The starting design is an antibody Fv set against a bacterial DUF35 domain-containing protein. All structures and binding outcomes here are computed predictions, not laboratory measurements.

Target: MIPHRLQLDYNLAPGWLQPWVEALEAGSALARTCAACGKVSFVPLRTCTCGCAEGTWTPLPGTATLERRTEGADGSFALVTFDGADTSTVVRLESFPEEMNRGTIAAAKDGLPALVLRPLTQENTP

Starting design: VH: QVQLVQSGAEVKKPGASVKVSCKASGYTFTDYVMHWVRQAPGQGLEWVGWINPSGGQAFYAQKFRGRVTMTRDTSISTAYMELSRLRSDDTAVYYCARTLSFTRRPYTALDPWGRGTLVTVSS VL: QAVLTQPPSVSGAPGQRVTISCTGSSSNTGAGQKVHWYQQLPGTAPKLLIYENNKRPSGVPDRFSGSKSGTSASLAITGLQAEDEADYYCQSQPNYDTPNVFGGGTQLTVL

Co-folded model of the target and the binder:
């Protein structure tokens, strides 16, 4: 008998989060919209703050605004609000200039799901 | 005044590709999501997808995934929709339409609309 | 597949009131989802008429109004005029695979 199952229990399919993990790998921001109150959460909440567990998956534009920056031992992080979301979340920052306050979700590297924001260069239109 | 000016009519053979453009003016192009909607002759409106010009993220209706690509060039405030492996039932007027609200509310109503680009697919 | 059901046609005489229904299911037009309405005059692009169930954009006459109750939305046109003869489409976000869906359209004829 070879009972090496610790990683399997941890790595079992995310279940209800599977669409979100797939979106992260593809560099897309997939939010959860509550069926009861319409609150849009990113990262997705299994149960809305209103108490409802029913919802739909809602693709967001992928851009976000930095609220606060924090430096950690292993990199730069920020509290951000994604466009279209009613909630904020912490992301890792990739190569952000100090004055930049807008970013876009980056595709997960090597297929690992990671929540990373890279700087957004906004171009003015005529 | 906000305007969306689309490229001219196209005639294509089955199996070809078409790229329709939509030039925006009168607003900050990168602040609003752009949608693409088509209408076959005598038919209703069919949503194709959207692009966020800020960052270039796009999302496509399942029917078109694998055949449609949406891009933009922010230096000329222009969005593009390319549809490949054309079939006769892709014959339609293709509209670009901007969201009413900033990207913060990406699933709002659509206003304004371009005048449409007729794409005809025939052998 | 997500469906928003509209009557294929409605008619009314000048000056009358007509209504156009847009019906989904709890998964299509449930609570928290908004319905928008578009007018398409013959040979032209659609034009936003009503957004977020009952709001009018600037330039749309107040004889156009919208409402939503449960899974059903309604567009009302009062004081019907000949130029109101057009196709009318509702729109909502019924599911994540097709986040924007249009109703089949309603042809309004002014008699």
């Amino acid at each position: 008998m070879i009972p090496h199952r610790l990683q399997l229990d941890y790595n079992l399919a995310p279940g209800w989060l599977q669409p979100w993990v797939e979106a992260l790998e593809a560099g897309s921001a997939l939010a959860r919209t509550c069926a009861a109150c319409g609150k849009v959460s990113f990262v997705p909440l299994r149960t809305c703050t209103c108490g409802c567990a029913e919802g739909t998956w809602t693709p967001l534009p992928g851009t976000a605004t930095l609220e606060r920056r924090t430096e950690g031992a292993d990199g730069s992080f920020a509290l951000v609000t994604f466009d279209g979301a009613d909630t904020s979340t912490v992301v890792r920052l990739e190569s952000f200039p100090e004055e930049m306050n807008r970013g876009t979700i980056a595709a997960a590297k090597d297929g690992l799901p990671a929540l990373v924001l890279r700087p957004l260069t906004q171009e003015n239109t005529p | 005044q906000v305007q969306l000016v689309q490229s001219g009519a196209e005639v294509k053979k089955p199996g070809a590709s078409v790229k329709v453009s939509c030039k925006a003016s009168g607003y900050t192009f990168t602040d609003y999501v752009m949608h693409w909607v088509r209408q076959a002759p005598g038919q209703g409106l069919e949503w194709v997808g959207w692009i966020n010009p800020s960052g270039g993220q796009a999302f496509y209706a399942q029917k078109f995934r694998g055949r449609v690509t949406m891009t933009r060039d922010t230096s000329i405030s222009t969005a593009y929709m390319e549809l490949s492996r054309l079939r006769s039932d892709d014959t339609a007027v293709y509209y670009c339409a901007r969201t009413l609200s900033f990207t913060r509310r990406p699933y709002t109503a659509l206003d304004p609309w371009g005048r449409g680009t007729l794409v005809t697919v025939s052998s | 597949q997500a469906v928003l059901t509209q009557p294929p046609s409605v008619s009314g005489a000048p000056g009358q009131r007509v209504t156009i229904s847009c019906t989904g299911s709890s998964s299509n037009t449930g609570a928290g989802q908004k319905v928008h309405w578009y007018q398409q005059l013959p040979g032209t692009a659609p034009k936003l008429l009503i957004y977020e169930n009952n709001k009018r954009p600037s330039g749309v006459p107040d004889r156009f109004s919208g409402s939503k109750s449960g899974t059903s939305a309604s567009l009302a046109i009062t004081g019907l005029q000949a130029e109101d003869e057009a196709d009318y489409y509702c729109q909502s976000q019924p599911n994540y695979d097709t986040p924007n869906v249009f109703g089949g359209g309603t042809q309004l004829t002014v008699l």

Numbering is sequential along each chain. The antibody sits over target Trp57 to Thr63. Heavy-chain Trp50, Asn52, Gln57, Phe59, Pro106 and Tyr107 gather around target Pro59 and Pro61, while heavy-chain Arg104 makes a backbone hydrogen bond with target Gly84. Light-chain Gln93 hydrogen-bonds to target Thr58, and light-chain Tyr96 rests against target Trp57. Each variant is built on, and compared with, the best design so far, called the baseline.

Heavy-chain Gly26 and Phe29, in CDR-H1, make no lasting target contact. What do lysine in place of Gly26 and serine in place of Phe29 do to binding?

Result: They improve predicted binding, and both enter the baseline. Neither new residue settles against the target, so the contacts do not explain the gain.

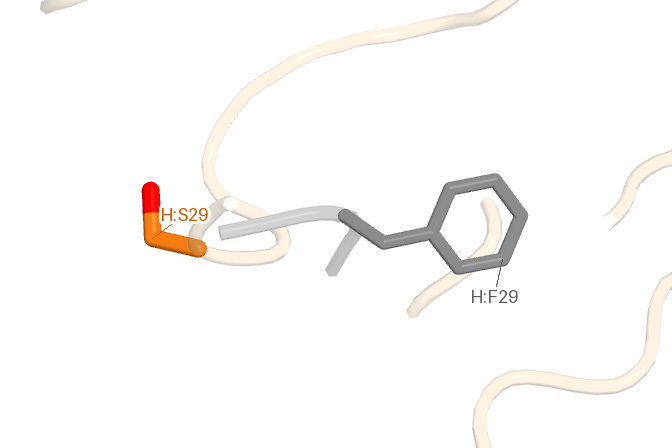
Serine in place of heavy-chain Phe29, with the old binder overlaid on the new pose, shows the old side chain in gray and the new in orange; target residues, blue in close-ups, are too distant to appear. Here and below, any dashes link polar atoms that lie close in one sampled model; some don't hold up in repeat predictions, and the text doesn't count them.

Heavy-chain Ser54 grazes target Thr63 and Leu120, and heavy-chain Tyr107 lies against target Thr58. Is tyrosine in place of Ser54, with leucine in place of Tyr107, a downgrade?

Result: No, essentially a lateral move in the prediction, and the baseline stays. Tyr54 packs against target Leu120, but Leu107 loses touch, and light-chain Gln93 loses its hydrogen bonds to target Thr33 and Thr58. Gains and losses may cancel.

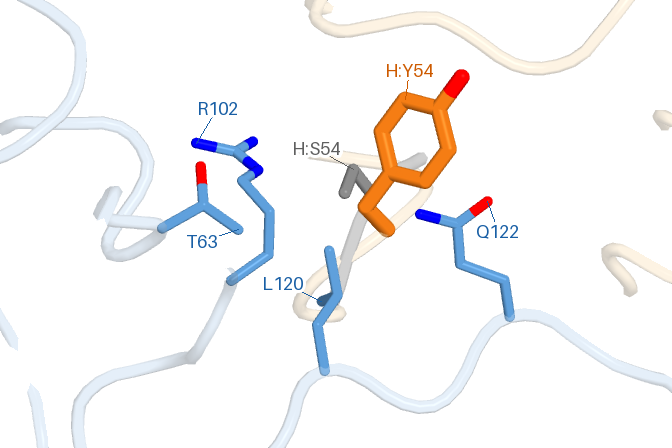
Tyrosine in place of heavy-chain Ser54 is shown with target Thr63, Arg102, Leu120 and Gln122.

Heavy-chain Ser29 has no regular target partner, while heavy-chain Val33 rests on target Pro61. Do phenylalanine in place of Ser29 and isoleucine in place of Val33 hurt or help?

Result: They help predicted binding and are carried forward. The restored Phe29 stays off the target, and Ile33 meets target Pro61. Heavy-chain Gln57 trades its hydrogen bond to target Thr104 for contact with that proline, and heavy-chain Arg104 regains its backbone bond to target Gly84. The larger isoleucine may fit the proline ring more snugly, though neither mutation is tested alone.

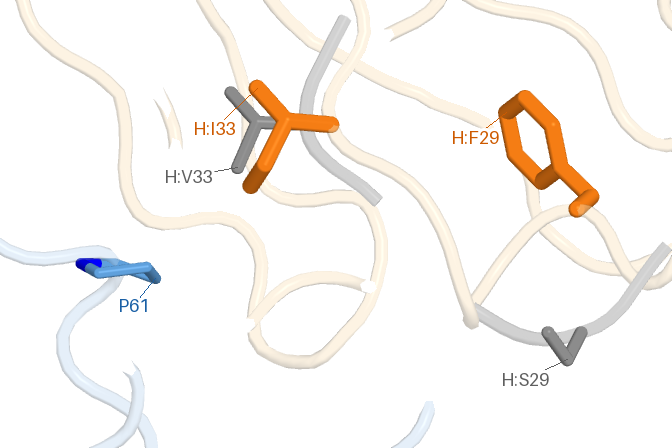
Isoleucine in place of heavy-chain Val33 and phenylalanine in place of heavy-chain Ser29 are shown with target Pro61.

Heavy-chain Arg105, in CDR-H3, lies against target Gly84, hydrogen-bonds to its backbone and forms a salt bridge with target Asp86. How does proline in place of Arg105 affect binding?

Result: It greatly impairs predicted binding and is dropped. Pro105 holds no contact, the antibody shifts, and heavy-chain Arg104 loses its backbone bond to target Gly84. Proline offers neither charge nor hydrogen-bond donors, which probably releases this acidic target loop.

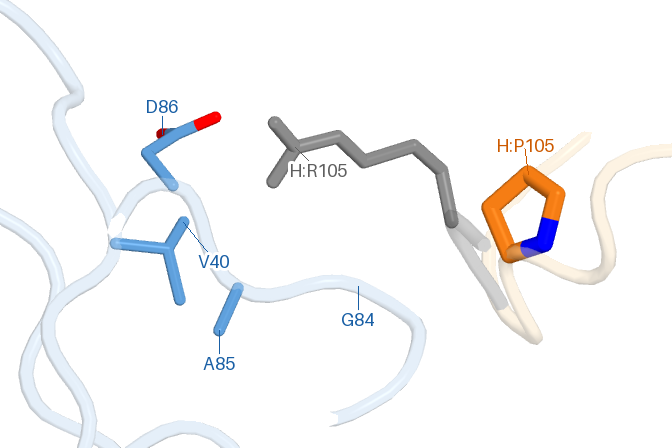
Proline in place of heavy-chain Arg105 is shown with target Val40, Gly84, Ala85 and Asp86.

Heavy-chain Ser54 brushes target Thr63 and Leu120, and light-chain Asn95 brushes target Thr56. Should asparagine in place of Ser54, with leucine in place of Asn95, count as a downgrade?

Result: Yes, a large predicted downgrade, so neither is kept. Asn54 remains in light contact, now also with target Arg102, and Leu95 presses against target Thr56. These contacts neither explain the loss nor show which mutation causes it.

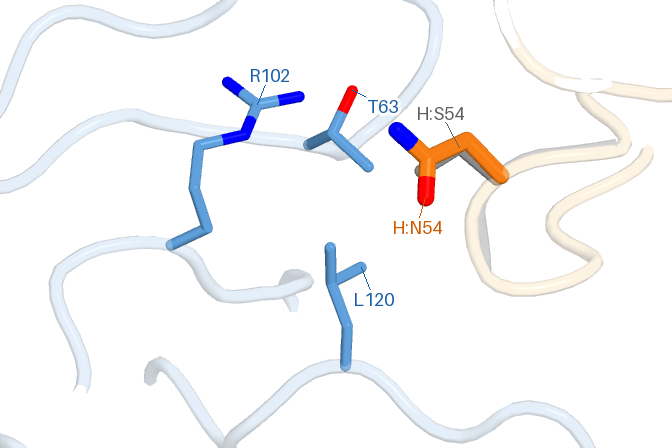
Asparagine in place of heavy-chain Ser54 is shown with target Thr63, Arg102 and Leu120.

Heavy-chain Pro106 sits against target Pro61, and light-chain Gly32 skims target Ala36, Cys37 and Gly38. Do valine in place of Pro106 and tryptophan in place of Gly32 hurt or help?

Result: They hurt predicted binding badly and are discarded. Neither new residue keeps a contact, and the pose moves. Despite new contacts elsewhere, heavy-chain Trp50, Gln57 and Tyr107 come away from target Pro59, Pro61 and Thr58, respectively. A loosened CDR-H3, the tryptophan's bulk or both could be responsible.

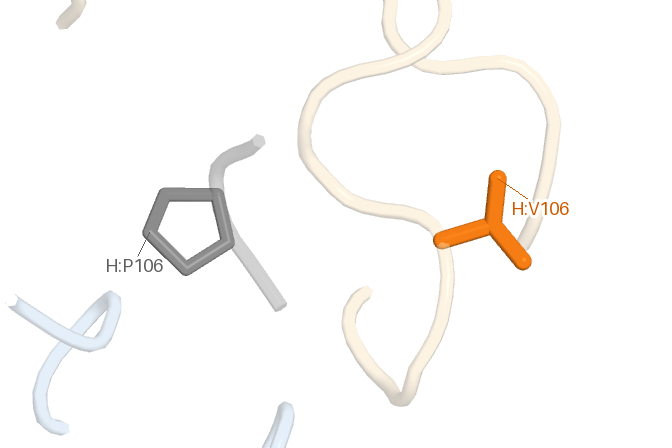
Valine in place of heavy-chain Pro106 is shown with the old binder overlaid on the new pose and no target residue near enough to draw.

Light-chain Pro94, in CDR-L3, has no sustained target contact. What does glycine in place of Pro94 do to binding?

Result: It improves predicted binding and joins the baseline. Gly94 only grazes target Thr56, but light-chain Pro99 now meets target Pro59, and heavy-chain Gln57 bonds to target Thr104. Heavy-chain Arg104 loses its backbone bond to target Gly84. Removing the rigid proline may let CDR-L3 settle more favorably.

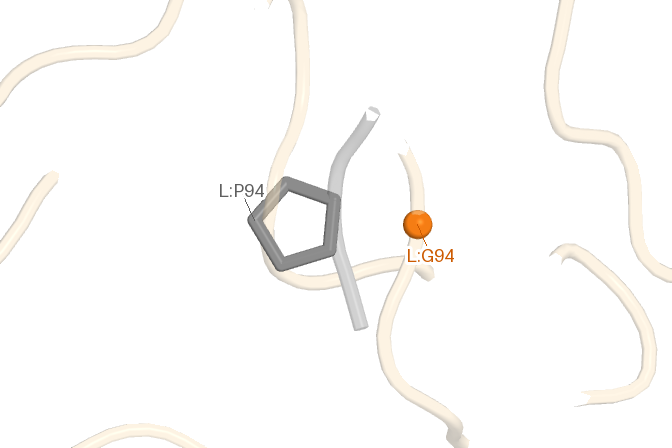
Glycine in place of light-chain Pro94 is shown with no target residue near enough to draw.

Heavy-chain Gln57, in CDR-H2, hydrogen-bonds to target Thr104. Is threonine in place of Gln57 a step down?

Result: No, predicted binding is about level, and the baseline stands. The shorter Thr57 just reaches target Pro61, and heavy-chain framework contacts with target Glu123 and Asn124 lapse. The glutamine's bond seems dispensable.

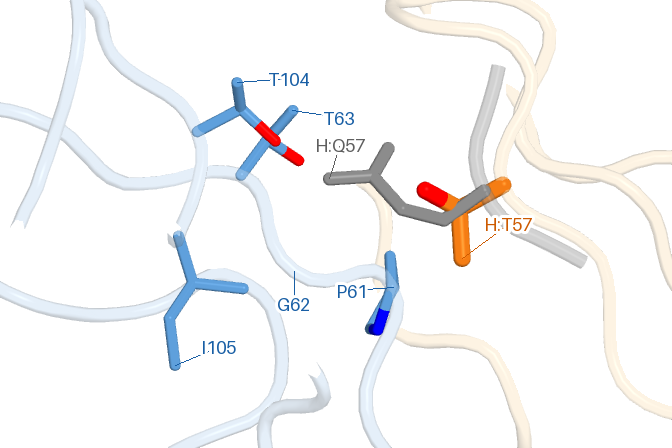
Threonine in place of heavy-chain Gln57 is shown with target Pro61, Gly62, Thr63, Thr104 and Ile105.

Light-chain Gly94 lightly touches target Thr56. Does serine in place of Gly94 hurt or help?

Result: Neither, by prediction, so glycine stays. Ser94 makes the same faint contact, suggesting that the earlier gain comes from removing proline rather than from anything unique to glycine.

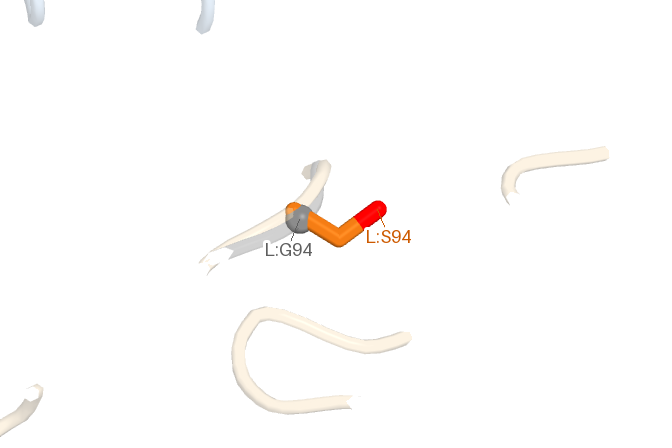
Serine in place of light-chain Gly94 is shown with no target residue near enough to draw.

Heavy-chain Gln57 bonds to target Thr104, while light-chain Val35 has no lasting target contact. How do tyrosine in place of Gln57 and isoleucine in place of Val35 affect binding?

Result: They sharply impair predicted binding and are dropped. Tyr57 hydrogen-bonds to target Ser28 and leans on target Pro61, while Ile35 stays off the target. Heavy-chain Arg104 even gains a salt bridge with target Asp83. The contacts leave the loss unexplained, and either mutation could cause it.

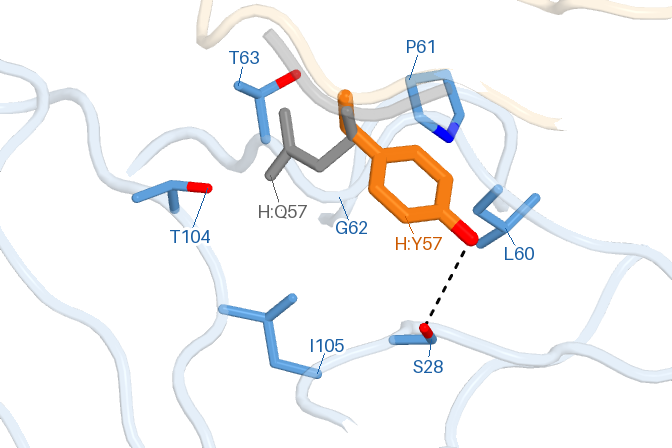
Tyrosine in place of heavy-chain Gln57 is shown with target residues including Ser28, Pro61 and Thr104.

Heavy-chain Ser54, in CDR-H2, skims target Thr63, Arg102 and Leu120. Is proline in place of Ser54 a downgrade?

Result: No, the prediction is a sideways move, and serine remains. Pro54 fits against target Leu120, but closer packing there apparently adds little.

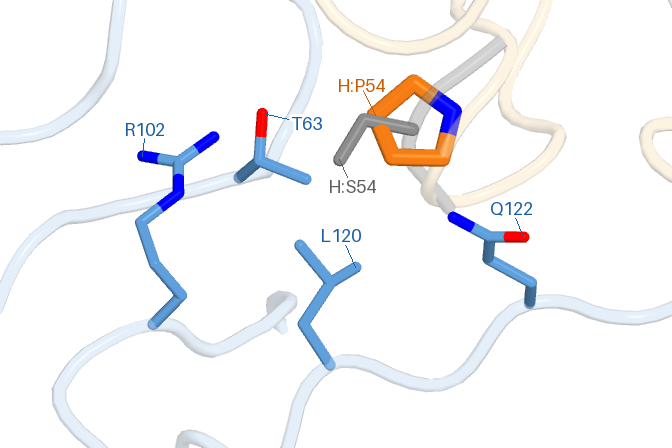
Proline in place of heavy-chain Ser54 is shown with target Thr63, Arg102, Leu120 and Gln122.

Heavy-chain Thr30, in CDR-H1, brushes target Gln122. Does asparagine in place of Thr30 hurt or help?

Result: Neither in the model, and the baseline holds. Asn30 hydrogen-bonds to target Glu123, while heavy-chain Arg72 and Asp73 let go of target Glu123 and Asn124. One hold on the target's tail may simply replace another.

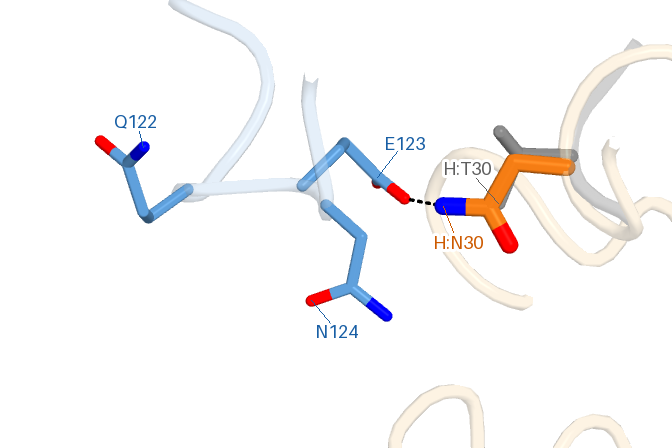
Asparagine in place of heavy-chain Thr30 is shown with target Gln122, Glu123 and Asn124.

Heavy-chain Arg105 engages target Gly84 and Asp86, and light-chain Asn95 now grazes target Trp57. What do lysine in place of Arg105 and tyrosine in place of Asn95 do to binding?

Result: They impair predicted binding and are not kept. Tyr95 rests on target Thr56, while Lys105 merely brushes target Gly84, without the hydrogen bond or salt bridge. Positive charge alone may not replace arginine's broad guanidinium group, although the tyrosine could also contribute.

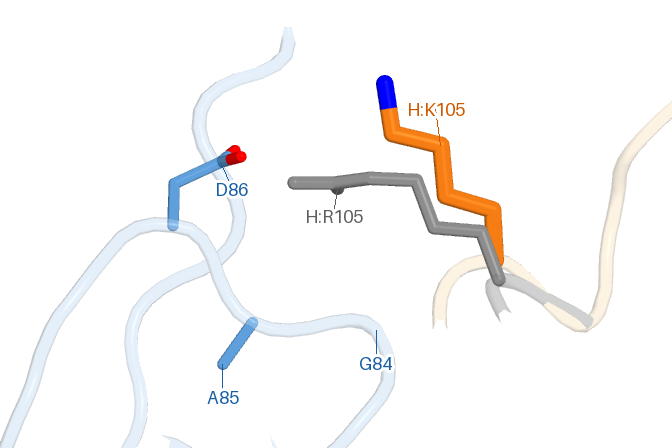
Lysine in place of heavy-chain Arg105 is shown with target Gly84, Ala85 and Asp86.

Heavy-chain Thr30 makes slight contact with target Gln122. Should serine in place of Thr30 count as a downgrade?

Result: No, predicted binding is much the same, and threonine stays. Ser30 keeps no contact, and heavy-chain Gln57 moves its hydrogen bond from target Thr104 to the backbone of target Gly27. The threonine's methyl group seems to matter little.

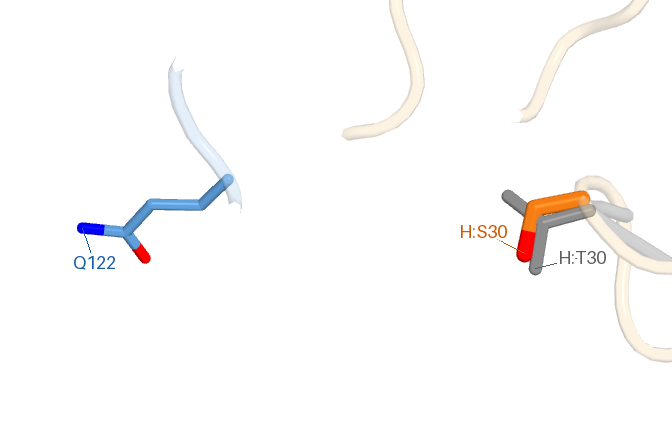
Serine in place of heavy-chain Thr30 is shown with target Gln122.

The best design overall has lysine in place of heavy-chain Gly26, isoleucine in place of heavy-chain Val33 and glycine in place of light-chain Pro94. Its predicted binding is far better than the starting design's, and its interface is modelled with confidence.

Final design: VH: QVQLVQSGAEVKKPGASVKVSCKASKYTFTDYIMHWVRQAPGQGLEWVGWINPSGGQAFYAQKFRGRVTMTRDTSISTAYMELSRLRSDDTAVYYCARTLSFTRRPYTALDPWGRGTLVTVSS VL: QAVLTQPPSVSGAPGQRVTISCTGSSSNTGAGQKVHWYQQLPGTAPKLLIYENNKRPSGVPDRFSGSKSGTSASLAITGLQAEDEADYYCQSQGNYDTPNVFGGGTQLTVL

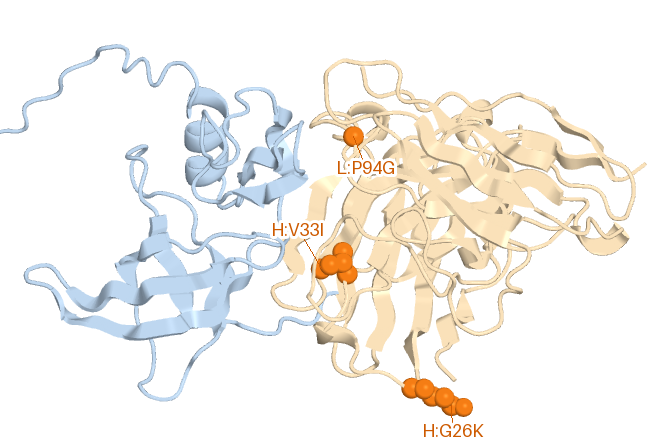
The final complex shows the target in pale blue, the binder in pale orange and side chains that differ from the start as orange spheres.

What does this target want from a binder? The predictions favor aromatic and other nonpolar side chains around target Pro59 and Pro61, supplied by heavy-chain Ile33, Trp50, Phe59, Pro106 and Tyr107 and light-chain Pro99, with light-chain Tyr96 covering target Leu30 and Trp57. The amides of heavy-chain Asn52 and light-chain Gln93 add hydrogen bonds. Arginine is favored at heavy-chain 105, facing target Gly84 and Asp86, and a small residue such as glycine or serine at light-chain 94. Heavy-chain positions 30, 54 and 57 tolerate some substitutions without predicted gain.

The predictions disfavor proline at heavy-chain 105 or light-chain 94. Less certainly, because these mutations come in pairs, they caution against replacing heavy-chain Pro106 or light-chain Asn95, against lysine at heavy-chain 105, and against added bulk at heavy-chain 57 or light-chain 32 and 35. Extra contacts alone do not ensure better predicted binding.